# Editing a minibinder against a Sphingobium PqqD family peptide chaperone

The target was the HPr-rel-A system PqqD family peptide chaperone from Sphingobium.

Target sequence: MKAGEARAYVRCADDESIWRELDGLNLVFHRPSGLTHMLTSPLPEICAALDNQPVTAATLLERLSARFDLGEEGDALAALEAHLAELAALGLIGSQPCAIA

Starting binder sequence: QKYSTKEVKLELDIPANKPITVIPGGPITVRTEVEKDKITIYLEDEDGNTAEVTFIKKGDTFTATLKKTFLKNQ

In silico complex, binder last:
Amino acid sequence: MKAGEARAYVRCADDESIWRELDGLNLVFHRPSGLTHMLTSPLPEICAALDNQPVTAATLLERLSARFDLGEEGDALAALEAHLAELAALGLIGSQPCAIA
Amino acid sequence: QKYSTKEVKLELDIPANKPITVIPGGPITVRTEVEKDKITIYLEDEDGNTAEVTFIKKGDTFTATLKKTFLKNQ
Repeated sequence: MKAGEARAYVRCADDESIWRELDGLNLVFHRPSGLTHMLTSPLPEICAALDNQPVTAATLLERLSARFDLGEEGDALAALEAHLAELAALGLIGSQPCAIA
Repeated sequence: QKYSTKEVKLELDIPANKPITVIPGGPITVRTEVEKDKITIYLEDEDGNTAEVTFIKKGDTFTATLKKTFLKNQ
């Protein structure tokens, strides 16, 4: 992990979005943007693994690996971080700089 | 080994006056057909699994129907 690039991710407040599941596909209406998105796997699973405590991508990967076969760790972490960055850019999850000692 | 087809219908309280976008979590092919009161989204992954999602406008909201074909236990 490069210095200054660490980020923590957190689930947004429940009243910011309306989430509906359609058999493994998720639709989310994002109130602040007024946009509706349909997410395909593994994006709904990533969102579901977040809670109200900010976590790094590495910590989230450990949570997901306990439930899913994610392939090789290096590739999986990079892919997960890309997904998290995209979700955060859309406002569907929260993102904040991580305080690294 | 056999394929499964599943159909699910759900009333959604999501605004019907905005387009629906697809955010792919992996390499998928997306095709969208838009009509006056109906949006159909076709998805196909690399393995040939397909999904067809039809959104029918009912007043201010959508009713959605999903039809999936995938390999059983995959």

All structures and binding effects described here were computed, and experiments would be needed to confirm them.

## Design 1: I41W

Binder I41, on strand 4, rested against target M38 and was changed to tryptophan. Computed binding went down, so the starting design remained the running best. The tryptophan still reached M38, but binder I28 lost target T40 and binder L43 lost target L25. The bulky ring probably disturbed the packing around it.

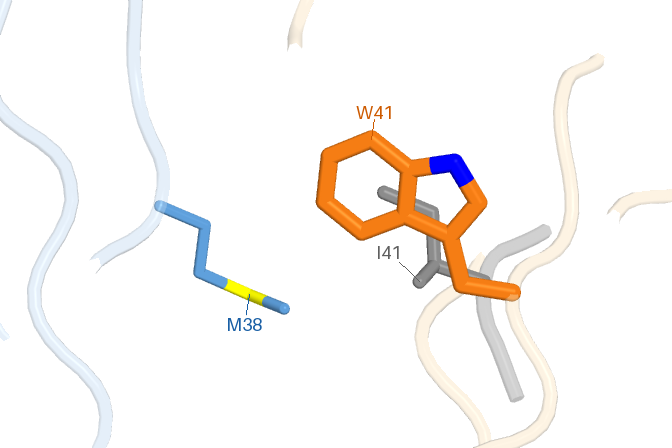
I41W beside target M38, with the old side chain in gray, the new one in orange and the target in blue. In every panel, a dashed line is a polar contact in that particular model; the text goes by what most predictions agree on, which may be fewer bonds.

## Design 2: V8Y+I14F+I39Q

Binder V8, on strand 1, touched target L22 and D23, while loop residue I14 lay against target F29 and T36. I39, on strand 4, had no lasting contact. The design was predicted to bind better and became the running best.

Y8 added a hydrogen bond to D23, and F14 extended its reach to target I18, R20, L27 and V28. Q39 stayed off the target, and binder K6 lost its salt bridge to D23. The larger aromatic side chains plausibly supplied the gain, although no edit was tested alone.

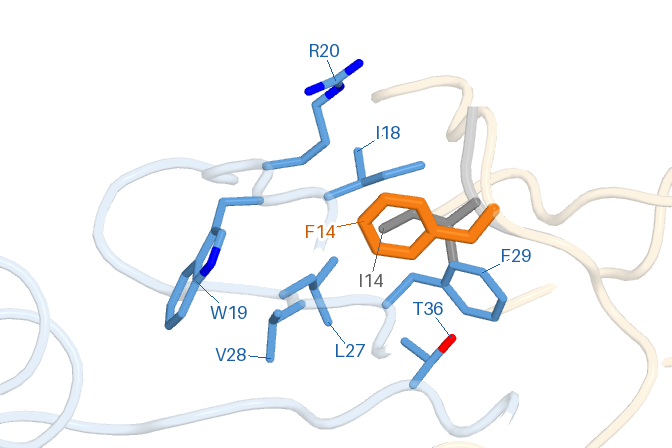
I14F among target I18, R20, L27, V28, F29 and T36.

## Design 3: K18V+G26Y

Both edits fell in binder loops. K18 touched target L35 and hydrogen-bonded to the backbone of target S33, while G26 only grazed target T40 and S41. The pair was predicted to be harmless, with no real gain, and was not kept. Y26 lay against target S41 and P42 and made a backbone hydrogen bond with S41, but V18 made no lasting contact and binder G25 lost its bond to target H83. Gains and losses may have cancelled.

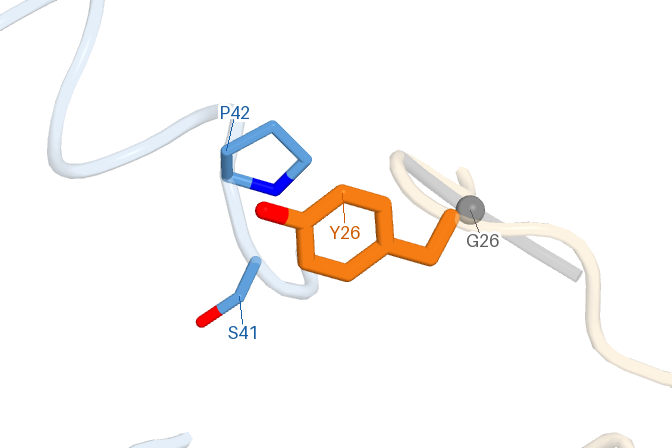
G26Y next to target S41 and P42.

## Design 4: I20D+I23L

Binder loop residue I20 touched target T36. I23, on strand 2, nestled among target H37, L39, L43, E86 and L90, with its backbone hydrogen-bonded to target M38 and T40. The modelled interaction got much weaker, and the running best stood.

The binder shifted on the target, L23 held none of those contacts, and D20 scarcely reached T36. Placing a charge at a packed position can be costly, and leucine favors a strand less than isoleucine does. Either could have upset the pairing of binder and target strands.

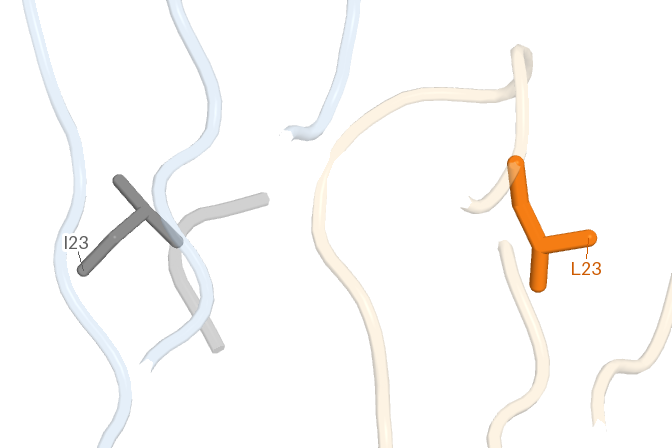
I23L, with the previous binder superimposed on the new pose.

## Design 5: A16V

A16, a binder loop residue with no persistent target contact, became valine. This edit was predicted to be helpful and joined the running best. V16 only brushed target T36, and some packing elsewhere disappeared, including that of binder F14 against target L27. The contacts did not explain the gain, though a branched side chain may have steadied the loop.

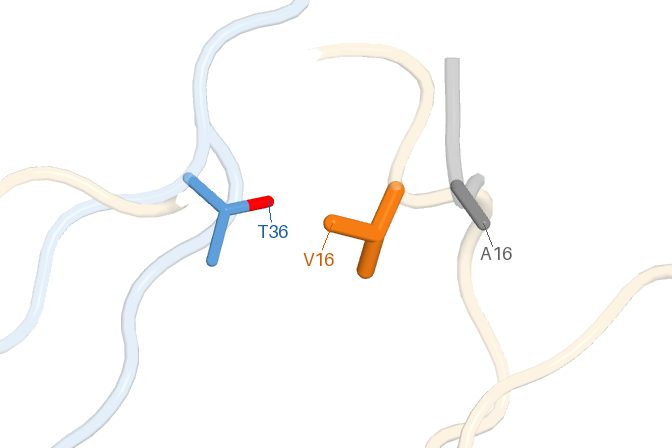
A16V near target T36.

## Design 6: Y8R+F14S+I23H

Binder Y8 touched target L22 and hydrogen-bonded to D23, F14 covered target I18, F29 and T36, and I23 filled the site around target L39 and L90. Computed binding went down sharply, and the edits were dropped.

R8 made only glancing contact, and S14 retained just F29. H23 kept the backbone pairing and hydrogen-bonded to target H37 and E86, but lost target L43. The new polar bonds apparently could not repay the packing lost across these sites.

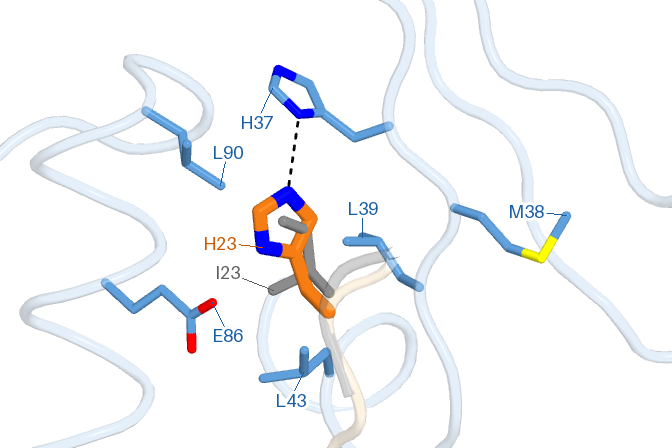
I23H among target H37, M38, L39, L43, E86 and L90.

## Design 7: Y8H+P15T+L43H

Binder Y8 engaged target L22 and D23, loop residue P15 leaned on target F29, and the binder's L43, on strand 4, met target L25 and M38. Predicted to bind far worse, this design was set aside.

H8 preserved the tyrosine's contacts, but T15 nearly let go of F29 and H43 lost L25. Binder V53 and L66 also changed partners. Polar groups probably suited these hydrophobic surfaces poorly, though the edits could not be judged separately.

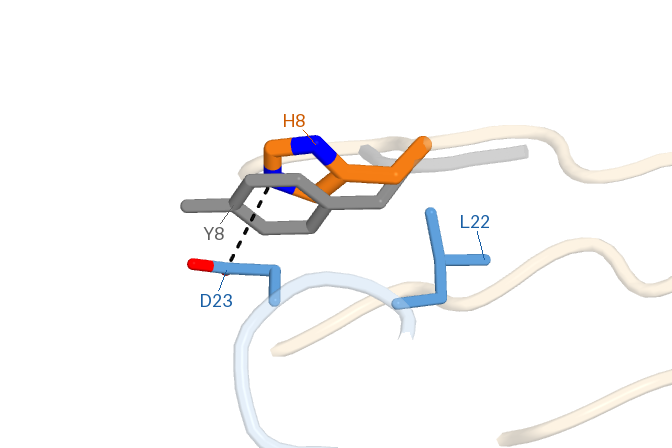
Y8H beside target L22 and D23.

## Design 8: D13I+F14Y+L43Y

Binder loop residue D13 formed a salt bridge with target R20, F14 covered target I18, F29 and T36, and binder L43 touched target L25 and M38. The combination was predicted to be harmful and was not carried forward. Isoleucine could not make the salt bridge, Y14 lost T36, and Y43 lost L25, which binder V53 picked up. Any of these losses could have contributed.

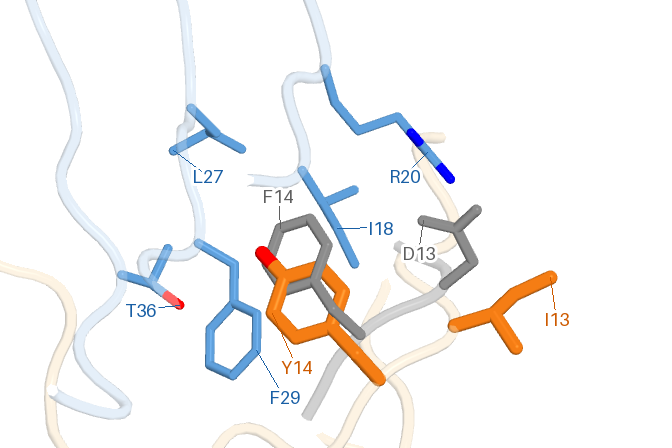
F14Y and D13I with target I18, R20, L27, F29 and T36.

## Design 9: L12Y+A64Q

L12, in a binder loop, sat against target L27, and A64, on strand 6, just reached target L22. The modelled interaction got weaker, leaving the running best unchanged. Both new residues made more contact, Y12 with target R20 and Q64 with L22. However, binder D13 lost its salt bridge to R20 and binder F14 lost target T36, suggesting that the added bulk displaced more useful interactions.

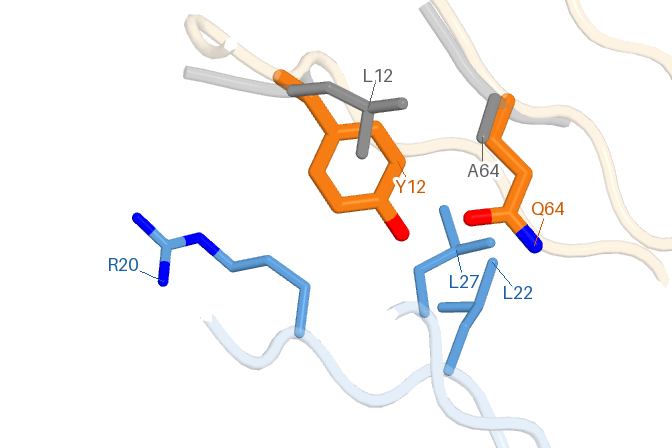
L12Y and A64Q with target R20, L22 and L27.

## Design 10: D13N+V22S

Binder D13 was paired with target R20, and V22, on strand 2, skimmed target M38. Computed binding fell a long way, and neither edit was kept. The binder moved on the target, with N13 only brushing R20 and S22 still marginal at M38. Removing the charge, or putting a poorer strand former in the pairing strand, may have loosened the arrangement.

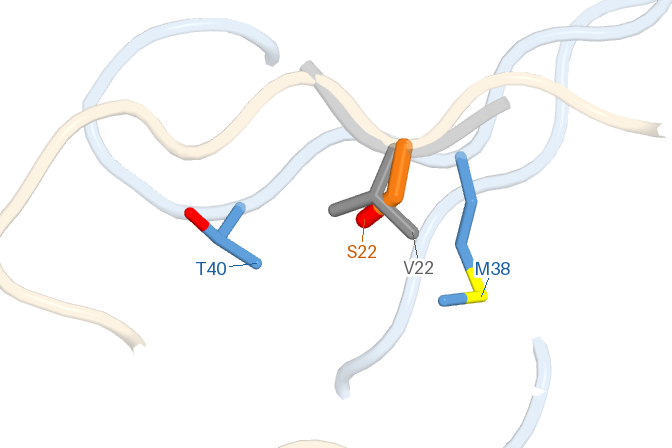
V22S near target M38 and T40.

## Design 11: Y8N+L10I+F14L

On binder strand 1, Y8 contacted target L22 and D23, while L10 lightly touched target R20, E21 and L22. F14 lay over target I18, F29 and T36. The design was predicted to bind worse and was discarded.

N8 kept the hydrogen bond to D23 but lost L22, which I10 now contacted. L14 met target I18, R20 and L27 and gave up F29 and T36. The smaller side chains probably fitted these surfaces less well than the rings had.

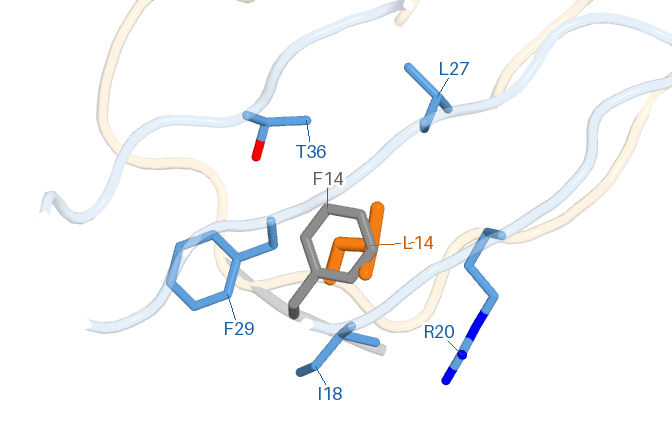
F14L among target I18, R20, L27, F29 and T36.

## Design 12: I20V+I23F+I28W

Binder I20 touched target T36 and H37, I23 occupied the site lined by target L39, L43 and L90, and loop residue I28 rested on target T40. Together the edits were predicted to be harmful, so the running best stayed.

F23 preserved the backbone pairing but lost target L43, V20 lost H37, and W28 hardly met T40. Binder G25 also lost its bond to target H83. Shape seemed to matter here, since all the replacements were still hydrophobic.

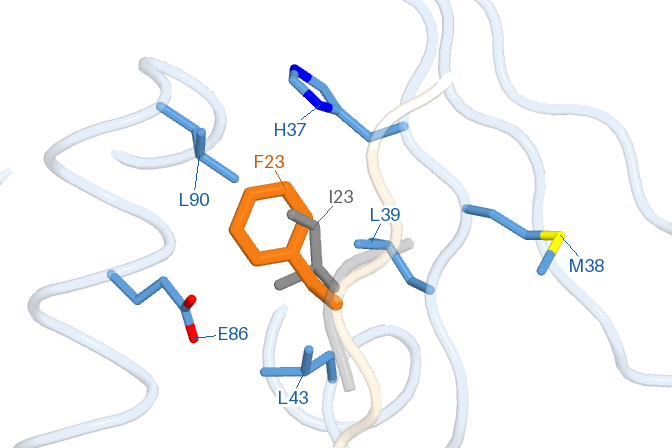
I23F among target H37, M38, L39, L43, E86 and L90.

## Design 13: F14T+V22I+K68N

Binder F14 covered target I18, F29 and T36, and V22 grazed target M38. K68, on strand 6, held target D23 through a salt bridge and a hydrogen bond to its backbone. The modelled interaction became far weaker, and the edits were left behind.

I22 settled against M38, but T14 and N68 made only faint contacts, and binder Y8 also let go of D23. Weakening both the aromatic patch and the polar hold on D23 probably outweighed the added packing.

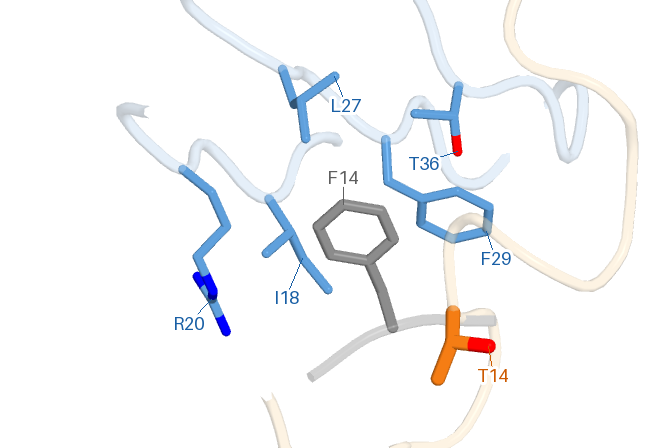
F14T with target I18, R20, L27, F29 and T36.

## Design 14: E52I+F62V

Neither binder E52, on strand 5, nor F62, on strand 6, had a lasting contact with the target. Computed binding went up, and this design became the running best. The new residues stayed off the target too, so the contacts offered no explanation. Isoleucine and valine both favor strands, and one or both may have firmed up the binder's own sheet.

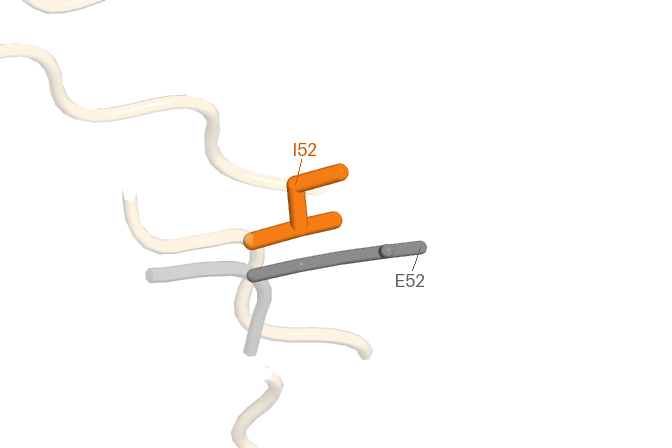
E52I, with no target residue near enough to be shown.

## Design 15: T65N

T65, on binder strand 6, lay at the edge of contact with target L22 and became asparagine. Computed binding was essentially unchanged, and the edit was not adopted. N65 was just as peripheral, which suggested that neither side chain contributed much to the interface.

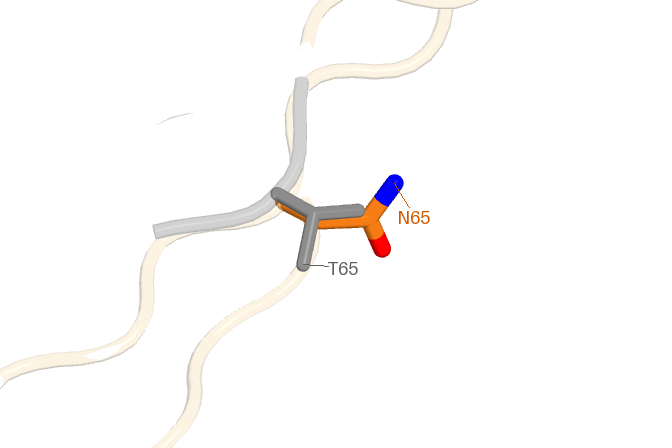
T65N, with no target residue within drawing distance.

## Design 16: F14N+K18Q+F55Y

Binder F14 sat on target I18, F29 and T36, K18 touched target L35, and F55, on strand 5, met target L27. This set was predicted to be very harmful and was dropped.

Each replacement made only fleeting contact, and Y55 no longer met L27. Binder D13 lost target R20 and binder Y8 lost target D23, although binder K6 regained its salt bridge there. Loss of nonpolar packing around L27 and F29 was a likely cause.

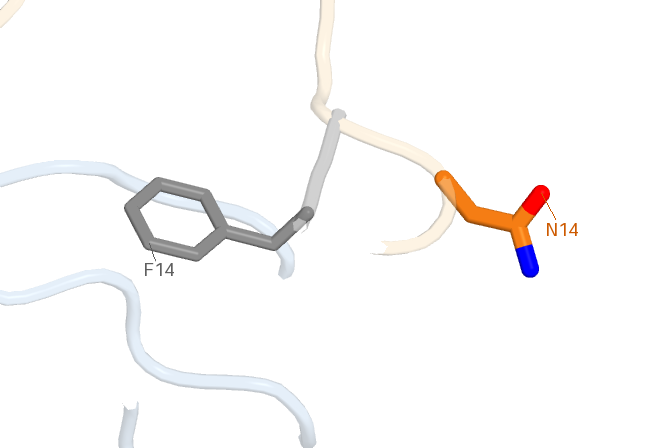
F14N, with the previous binder overlaid on the new pose.

## Design 17: L10I

Binder L10, loosely adjacent to target R20, E21 and L22, was changed to isoleucine on its own. The edit was predicted to be harmless but no improvement, and the running best stood. I10 made firmer contact with L22, evidently to little effect. This suggested that the decline in design 11 had come from Y8N, F14L or both.

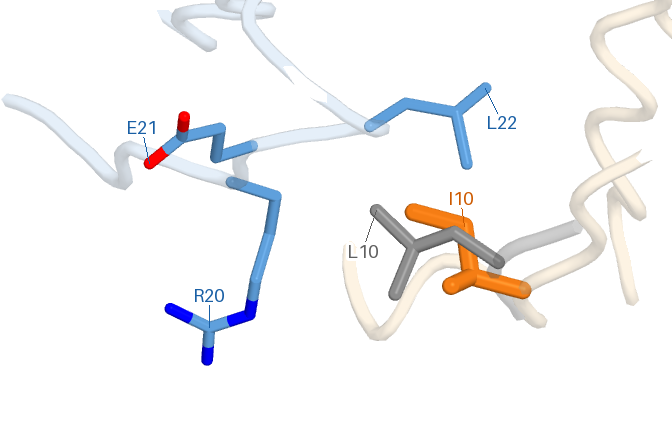
L10I beside target R20, E21 and L22.

## Design 18: D13E+G25H

Binder D13 made the salt bridge to target R20, and the backbone of loop residue G25 hydrogen-bonded to target T40 and H83. The design was predicted to bind much worse and was not kept.

E13 preserved the salt bridge, while H25 touched target P42, L43 and H83 and hydrogen-bonded to target E86. However, the backbone bond to H83 disappeared, as did the one between binder I23 and target T40. A side chain at position 25 may have pried apart the end of the strand pairing, though D13E could have contributed.

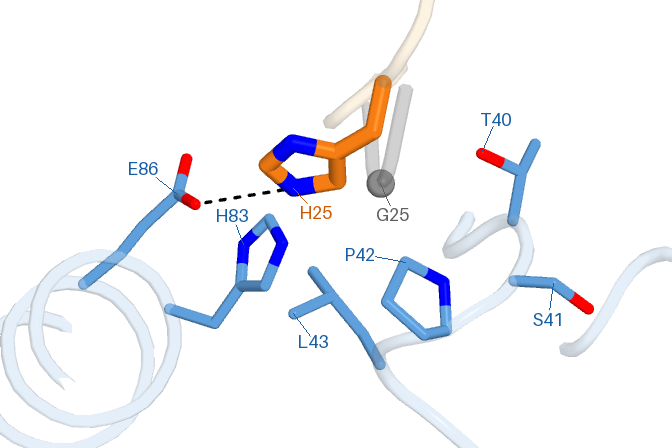
G25H among target T40, S41, P42, L43, H83 and E86.

## The overall best and what this target wanted

Design 14 was the overall best, carrying V8Y+I14F+A16V+I39Q+E52I+F62V. It was predicted to bind far better than the start, with a confidently modelled interface.

Final binder sequence: QKYSTKEYKLELDFPVNKPITVIPGGPITVRTEVEKDKQTIYLEDEDGNTAIVTFIKKGDTVTATLKKTFLKNQ

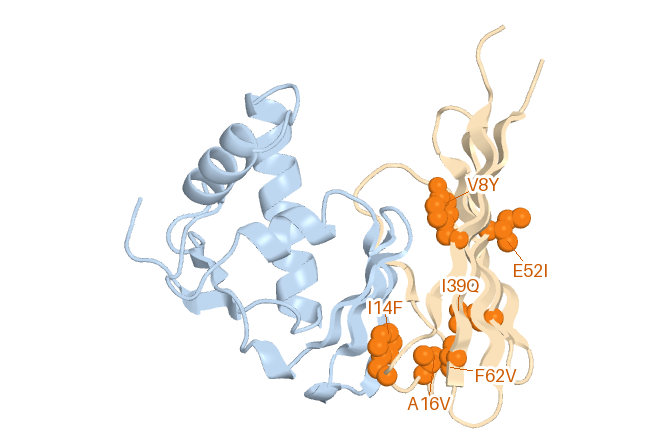
The final complex, with the target in pale blue, the binder in pale orange and the side chains that differ from the start as orange spheres.

The predictions favored an intact strand pairing, with binder T21 and I23 bonded to the backbones of target T36, M38 and T40. They favored isoleucine at 23 among the target's leucines, supported by isoleucines at 20 and 28 and glycine at 25.

Beside that strand, they favored phenylalanine at binder position 14 and proline at 15 over target F29, with nonpolar binder I41, L43, V53 and F55 covering target L25, L27 and M38. The target's charges were best met by binder D13 at R20, and by binder Y8 and K68 at D23. Most of these preferences were inferred from combined edits. Branched residues at binder positions 16, 52 and 62 were also favored despite little or no contact, the last two tested only together.

The predictions argued against small or polar residues at binder position 14, polar groups on the hydrophobic patches, tryptophan at 41, and giving up the salt bridges of D13 and K68. Larger side chains that gained contacts while existing backbone bonds or the R20 salt bridge were lost brought no predicted benefit.